The target is an XRE-family HTH domain transcriptional regulator from Novispirillaceae.

Target sequence: MTTEKDPDPIDVHVGSRMQLRRTLLGMTQEQLAKAIGVSFQQVQKYERGLNRLSASRLFDVCQALGVSITYFFEDVPEDVLRGRKRNADVSDPEALGGKARRPSGDLMAKTESLELVRSYWHMPSSQREKVRALIDTLARASKV

Starting antibody Fv, numbered sequentially along each chain: VH: QITLKESGPTLVKPTQTLTLTCTFSGFSLDTKFHFDSWIRQPPGKALEWLASILNNIFENYNPSLKSRLTVTKDTSKNQVVLTMTNMDPVDTATYYCARPLYGALSYWGQGTLVTVSS VL: DIQMTQSPSSLSTSVGDRVTITCRASQDVDFFRAWYQQKPGKAPKLLIYDLYIRASGVASRFSGSGSGTDFTFTISSLQPEDVATYFCQQYFYLPWTFGQGTKLEIK

Modelled complex:
Amino acid sequence: MTTEKDPDPIDVHVGSRMQLRRTLLGMTQEQLAKAIGVSFQQVQKYERGLNRLSASRLFDVCQALGVSITYFFEDVPEDVLRGRKRNADVSDPEALGGKARRPSGDLMAKTESLELVRSYWHMPSSQREKVRALIDTLARASKV
Amino acid sequence: QITLKESGPTLVKPTQTLTLTCTFSGFSLDTKFHFDSWIRQPPGKALEWLASILNNIFENYNPSLKSRLTVTKDTSKNQVVLTMTNMDPVDTATYYCARPLYGALSYWGQGTLVTVSS
Amino acid sequence: DIQMTQSPSSLSTSVGDRVTITCRASQDVDFFRAWYQQKPGKAPKLLIYDLYIRASGVASRFSGSGSGTDFTFTISSLQPEDVATYFCQQYFYLPWTFGQGTKLEIK
């Protein structure tokens, strides 16, 4: 449900990815609207992040634009991700370029990640909290 | 499960118009909108994208060939038709229809070799 | 048009060896990068899409990676059935374009 408040930055990002692909295909907003069964004004709102896309609507957009669902969540700006975590003070100067693209991998597919997660959940909750703090501290200290 | 089959002439004379039909089978009865593409490959050479169509809503064409190409889709017949005018011997190639899944061409027809000669 | 330049144009190596084929796009093409295998007389078969995602049913020895304008296709341990021509593709900017191919043979 859209309110009078600012749109969610994730919805803005998804909308911008939708607009980018549609434009590179040479497809008009009206053509996309017809393909997914909505008004062209709804497409305009989706592309500006003013209306949220339901899962079923996003599926239809993927089909119409010929992209996987992961496309809409690639290249999410780091400050948007930090806002989700309530931490926005870590920045990457290369994000300012906007030209570089950073492919993401599935960290949970790595054996090391799975072993780390298993060990972590074997701990009592008080120890898990300390381990999270330690990991945060060491990750910050090891920045070069 | 999804199959695509190209049909049409295998020999065409220079200046003639080529018409190829791609027939789809083995998918659900829904009327989903899908991109369908025509790709060609001259013998021993790279693949070349020709055209794509999203049902009766949107088509795009390789700009170098746009004046010669028309693609249409008849969803009631599950067919995509490519028309290419003013054929020349350099257009001799295997012609494929293909359907992308998430942008990449996951389903391909077997291809049909079209030879252009007098 | 985006030029896709593959190297090498041909490669001969032994069963069990690691194979690496590279492709350079003339511009950054986001994640819209694919690799196809084509055997003689057959249509291409999609192996890798969106830079590094294996298509359904594709063996785990095949992988893709890269950044910027350069990306690579790797067969971790060559098998006899992998003899084919391999093509890269970009599908970000129109017209969508393919590399000229790399013919892979076994010594």

All structures and binding changes here are computed predictions, not measurements.

Round 1 puts arginine in place of heavy Gly103 and asparagine in place of light Asp50. The glycine makes a backbone hydrogen bond with target Gly66, and the aspartate bonds to target Ser68. The pair greatly weakens predicted binding. No reliable pose emerges, so disruption of those bonds is only a guess. The starting design remains the incumbent, the best so far.

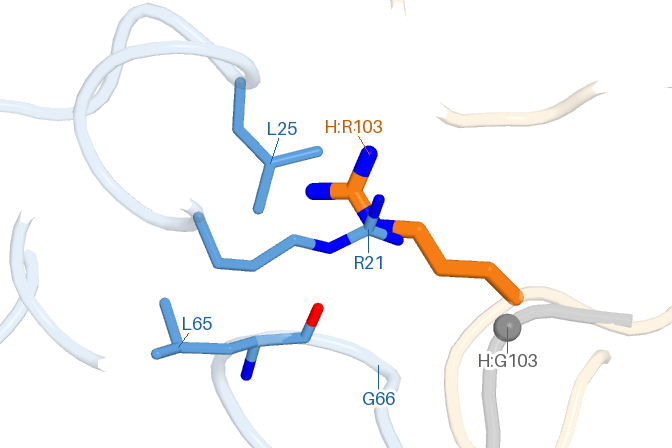
Arginine (orange) in place of heavy Gly103 (gray), overlaid near target Arg21, Leu25, Leu65 and Gly66 (blue). In every panel, a dashed line is a polar contact in that particular model; the text follows the consensus of the predictions, so the two can differ.

Round 2 tries leucine in place of heavy Ile57, tyrosine in place of heavy Phe58 and phenylalanine in place of light Asp30. The heavy residues lie around target Gln31, while the aspartate forms a salt bridge with target Arg17. In the prediction, this seems highly unfavorable to binding. The variant cannot be placed with confidence, leaving the cause open.

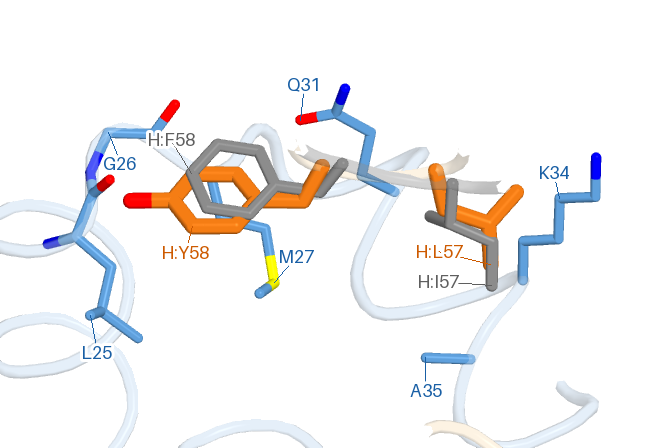
Leucine and tyrosine in place of heavy Ile57 and Phe58, overlaid near target Met27, Gln31 and Lys34.

Round 3 places serine at heavy Phe33, leucine at heavy Phe35 and glutamine at light Leu51. The first phenylalanine rests on target Ala35, the second brushes the surface around target Ala64, and light Leu51 has no lasting contact. The computed verdict is neutral, and the incumbent stays. The new residues touch little, but a shifted pose adds polar contacts from heavy Lys32 and His34, perhaps offsetting lost packing.

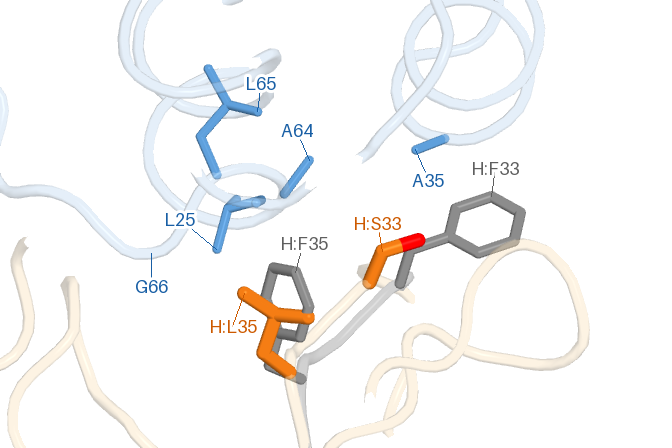
Serine and leucine in place of heavy Phe33 and Phe35, with target Ala35, Ala64 and Leu65.

Round 4 tests glutamine in place of that loosely engaged heavy Phe35, with isoleucine in place of heavy Leu101, which has no steady partner. With these mutations, the antibody is expected to bind better, and both are kept. The glutamine hydrogen-bonds to the backbone of target Gln63, and the pose shifts, pairing heavy Lys32 with target Asp60. An amide can satisfy exposed backbone as a phenyl ring cannot, though neither mutation is tested alone.

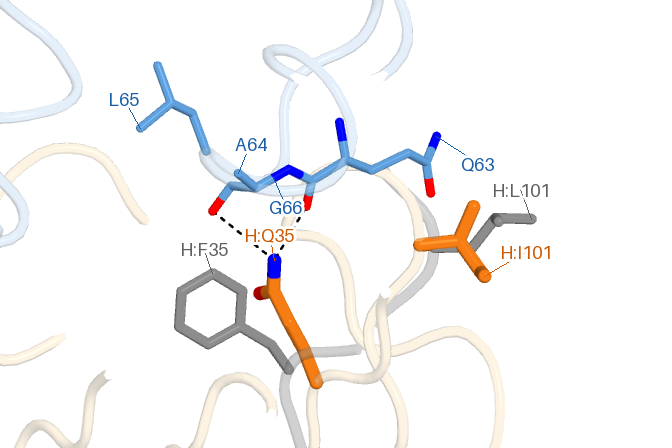
Glutamine and isoleucine in place of heavy Phe35 and Leu101, with target Gln63 through Gly66.

Round 5 introduces valine in place of heavy Phe33, serine in place of light Phe31 and tyrosine in place of light Phe92. On the target, the first ring now touches Asp60, Gln63 and Ala64, the second Glu74, and the third Leu20 and Leu24. The set strengthens predicted binding and joins the incumbent.

Valine keeps the ring's partners and adds target Ile36, serine grazes target Glu74, and the tyrosine's backbone bonds to target Arg21. Heavy Leu54 settles against target Met27 and Ala35, while heavy Gly103 loses its bond. Trimming two rings may let the antibody seat differently, but the credit is shared.

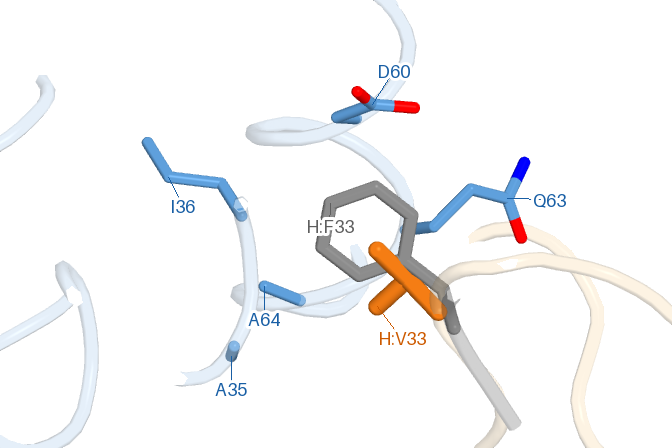
Valine in place of heavy Phe33, with target Ile36, Asp60, Gln63 and Ala64.

Round 6 puts histidine in place of heavy Leu54, arginine in place of light Tyr52 and tryptophan in place of light Tyr91. The leucine touches target Met27, Ala35 and Ala64, light Tyr52 has no steady partner, and light Tyr91 bonds through its backbone to target Arg21. These appear very unfavorable to modelled binding. Tryptophan adds a bond to target Gly66, but histidine loses target Met27. A polar ring may suit this nonpolar patch poorly.

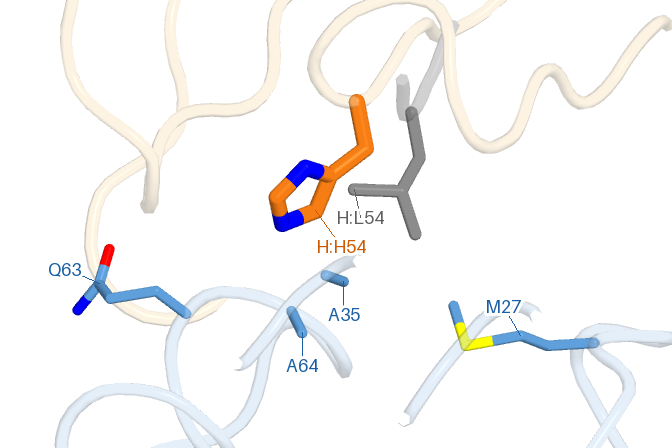
Histidine in place of heavy Leu54, with target Met27, Ala35 and Ala64.

Round 7 tries tyrosine in place of heavy Leu54, on the same patch, and glutamate in place of light Arg54, which makes no regular contact. The predicted result is a large setback. There is no dependable pose, though a second ring faring badly here suggests a shape mismatch.

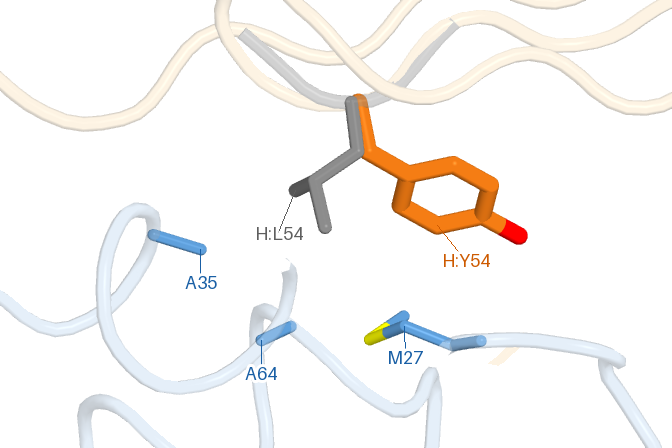
Tyrosine in place of heavy Leu54, overlaid near target Met27, Ala35 and Ala64.

Round 8 brings tyrosine in place of heavy Val33, valine in place of heavy Phe58 and glutamine in place of light Asp50. Their target partners include Ile36, Met27 and Ser68, respectively. If these are made, the antibody is expected to bind far worse. Without a trustworthy pose, crowding at heavy 33 and loss of the aspartate are only candidate explanations.

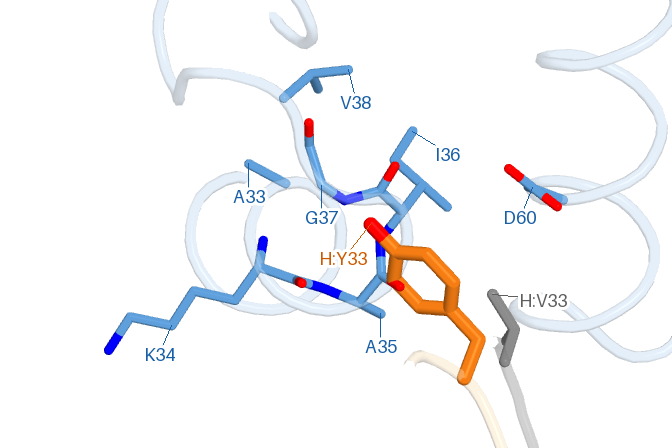
Tyrosine in place of heavy Val33, overlaid near target Ala35, Ile36 and Asp60.

Round 9 tests arginine in place of heavy Lys32, which bonds to target Ile36 and Asp60, and phenylalanine in place of heavy Tyr102, which lies against target Cys62, Val67 and Ser68. Predicted binding is essentially unchanged, so neither is kept. Phenylalanine adds target Phe59 and Gln63. Arginine retains the salt bridge but loses the other bond and sits near positively charged target Arg57, so the effects may cancel.

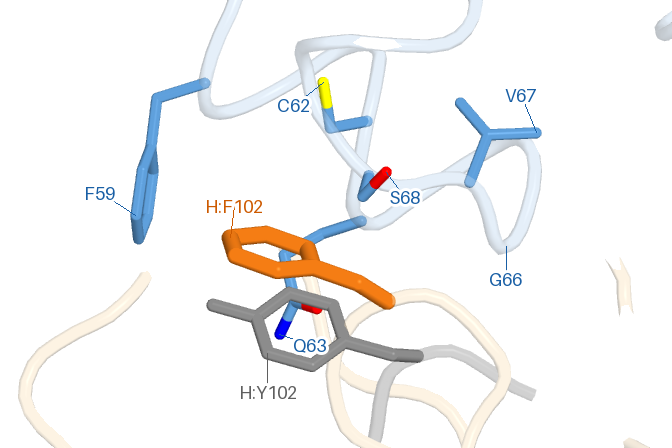
Phenylalanine in place of heavy Tyr102, with target Phe59, Cys62, Gln63 and Val67.

Round 10 places serine at heavy Val33, leucine at heavy Gly103 and aspartate at light Arg54. The valine nestles by target Ile36 and Ala64, the glycine skims target Gly66 and Val67, and the arginine has no partner. The combination seems unfavorable to computed binding. Leucine reaches target Gly66, but serine hardly touches anything, and the shifted pose costs heavy Leu54 packing and light Asp50 its bond. Those losses probably outweigh the gains.

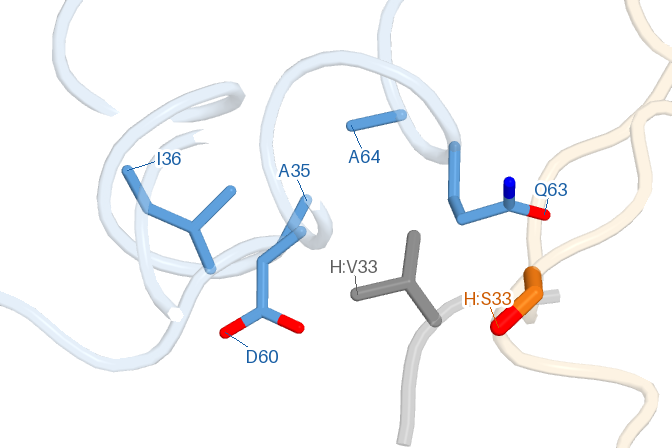
Serine in place of heavy Val33, with target Ile36, Asp60, Gln63 and Ala64.

Round 11 combines valine in place of heavy Phe58, tryptophan in place of heavy Asn60 and phenylalanine in place of heavy Tyr102. On the target, the first old residue covers Leu25 through Met27 and Gln31, the second bonds to the Leu25 backbone, and the third lies by Cys62. The predicted verdict is an improvement, and all three enter the incumbent.

Tryptophan keeps the hydrogen bond while adding packing against target Leu25 and Met27, possibly using room the valine frees. Phenylalanine again reaches target Phe59 and Gln63. Since it also appeared in neutral round 9, the other two are plausible, though unproven, sources of the gain.

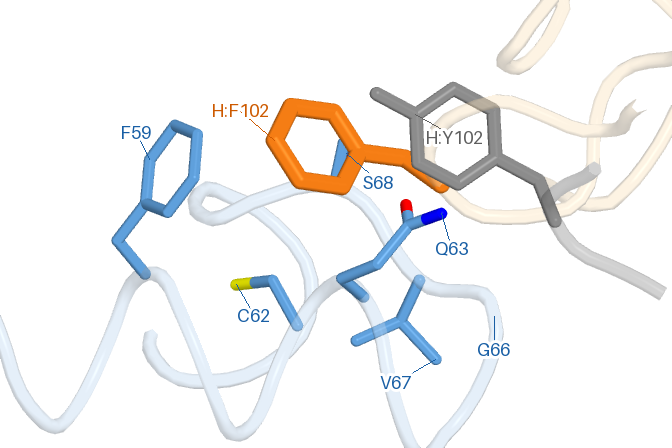
Phenylalanine in place of heavy Tyr102, beside target Phe59, Cys62, Val67 and Ser68.

Round 12 puts threonine in place of heavy Val33, valine in place of heavy Leu54 and serine in place of light Asp30, whose respective target partners include Ile36, Met27 and Arg17. With these made, the antibody is predicted to bind worse. Threonine bonds to the backbone of target Ala35 but leaves Ile36, the shorter valine holds only target Ala64, and the salt bridge disappears. New hydrogen bonds apparently cannot repay these losses.

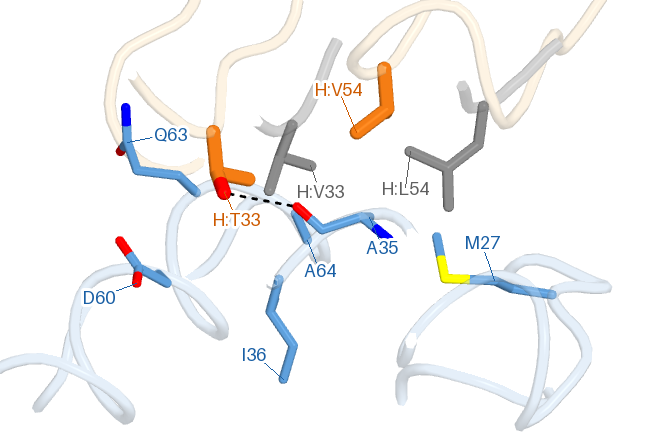
Threonine and valine in place of heavy Val33 and Leu54, with target Met27, Ala35, Ile36 and Ala64.

Round 13 tries arginine in place of heavy Asn55, methionine in place of heavy Phe102 and phenylalanine in place of light Tyr91. The originals respectively graze target Ala35, cover the target's Phe59 patch and bond to target Arg21. Modelled binding stays about level, and the incumbent stands. Arginine bonds to target Ala35, perhaps balancing the departure of heavy Lys32 from target Ile36, while the other two preserve most contacts.

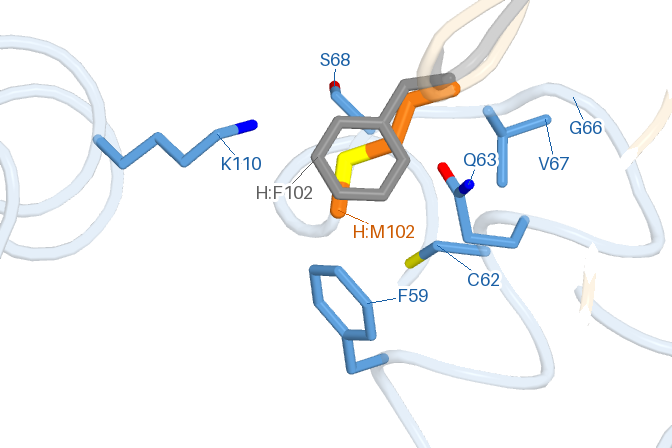
Methionine in place of heavy Phe102, with target Phe59, Cys62, Val67 and Ser68.

Round 14 places arginine at heavy Lys32, valine at heavy His34 and leucine at light Arg54. The lysine holds target Ile36 and Asp60, the histidine brushes target Gln63, and light Arg54 is unengaged. These seem inconsequential for predicted binding and are dropped. Of those contacts only the salt bridge survives, suggesting the others matter little.

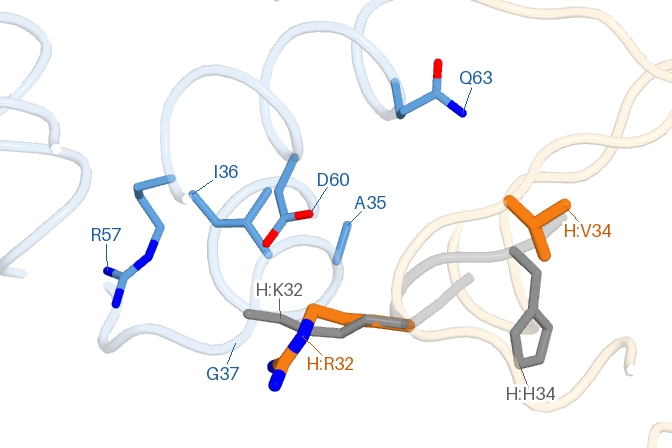
Arginine and valine in place of heavy Lys32 and His34, with target Ile36, Asp60 and Gln63.

Round 15 tests tryptophan in place of heavy Leu54, on the target's Met27 patch, and aspartate in place of light Tyr91, beside target Arg21. The computed outcome is a major setback. Aspartate keeps the backbone bond, but tryptophan misses target Met27, and heavy Lys32 loses its salt bridge as the pose moves. The bulky ring may displace the antibody, although the new charge could contribute.

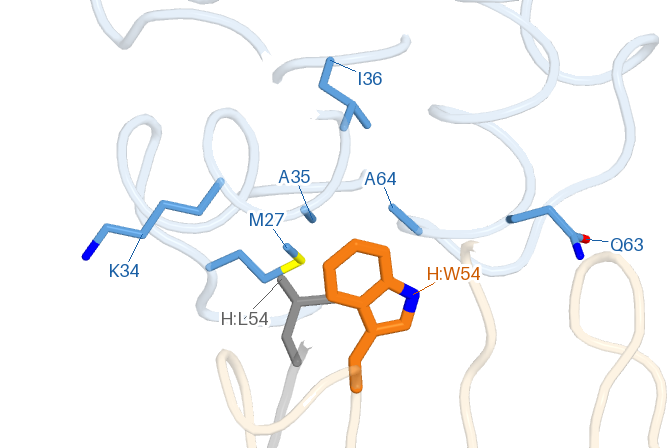
Tryptophan in place of heavy Leu54, with target Met27, Ala35 and Ala64.

Round 16 introduces glutamine in place of heavy Gly103, lysine in place of light Asp30 and asparagine in place of light Ser31. The glycine skims target Gly66, the aspartate pairs with target Arg17, and the serine now bonds to target Glu74. So mutated, the antibody is expected to bind about equally well, and nothing is kept. Glutamine rests on target Gly66, while both light-chain bonds vanish. Removing aspartate may also relieve repulsion from target Glu74 and Asp75.

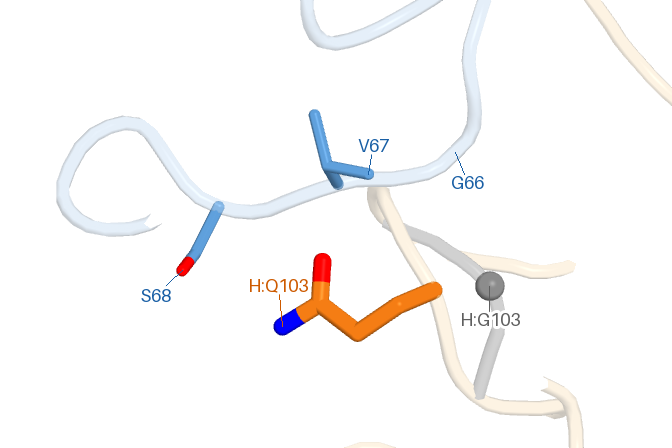
Glutamine in place of heavy Gly103, with target Gly66, Val67 and Ser68.

Round 17 puts histidine in place of heavy Ile57, asparagine in place of heavy Phe102 and tyrosine in place of light Trp96, which touch target residues including Gln31, Phe59 and Leu25, respectively. This leaves predicted binding much the same, and the incumbent holds. Packing thins, but histidine bonds to target Gln31 and asparagine to target Gln63 and Val67, which may compensate.

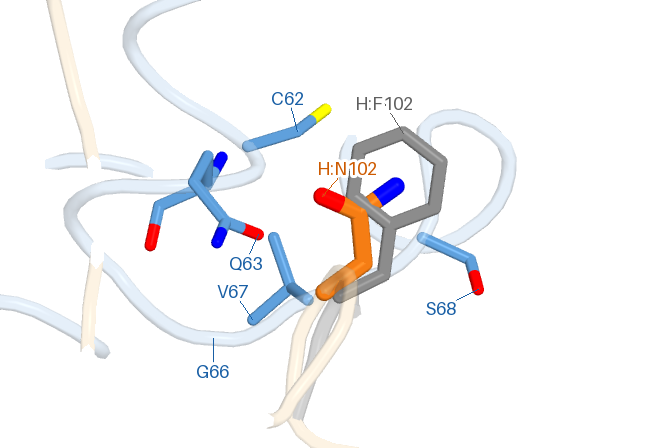
Asparagine in place of heavy Phe102, with target Cys62, Gln63 and Val67.

The best design overall comes from round 11 and is predicted to bind far better than the start, with a confidently modelled interface. It carries heavy Val33, Gln35, Val58, Trp60, Ile101 and Phe102, plus light Ser31 and Tyr92.

Final sequence: VH: QITLKESGPTLVKPTQTLTLTCTFSGFSLDTKVHQDSWIRQPPGKALEWLASILNNIVEWYNPSLKSRLTVTKDTSKNQVVLTMTNMDPVDTATYYCARPIFGALSYWGQGTLVTVSS VL: DIQMTQSPSSLSTSVGDRVTITCRASQDVDSFRAWYQQKPGKAPKLLIYDLYIRASGVASRFSGSGSGTDFTFTISSLQPEDVATYFCQQYYYLPWTFGQGTKLEIK

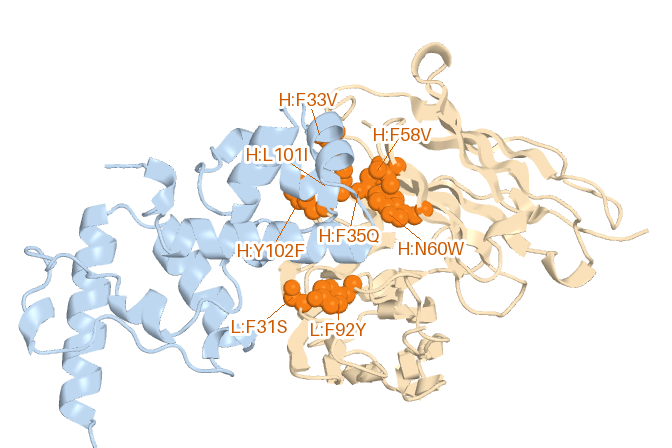
The final complex, with the target pale blue, the binder pale orange and mutated side chains as orange spheres.

The predictions favor compact nonpolar side chains against target Met27, Ala35, Ile36 and Ala64: valine at heavy 33 and leucine at heavy 54. Around these, they favor a positive charge at heavy 32 for target Asp60, an amide at heavy 35 for exposed backbone, and tryptophan at heavy 60 beside a small heavy 58. Heavy 102 accepts either packing or hydrogen bonding. Light Phe32 and light 91 through 94 cover target Arg21, Leu24 and Leu25, while the salt bridge from light Asp30 looks dispensable.

The predictions disfavor rings or a shorter side chain at heavy 54, polar replacements for heavy Val33, and amides in place of light Asp50, which bonds to target Ser68. Each of these warnings is inferred from mutations made in combination.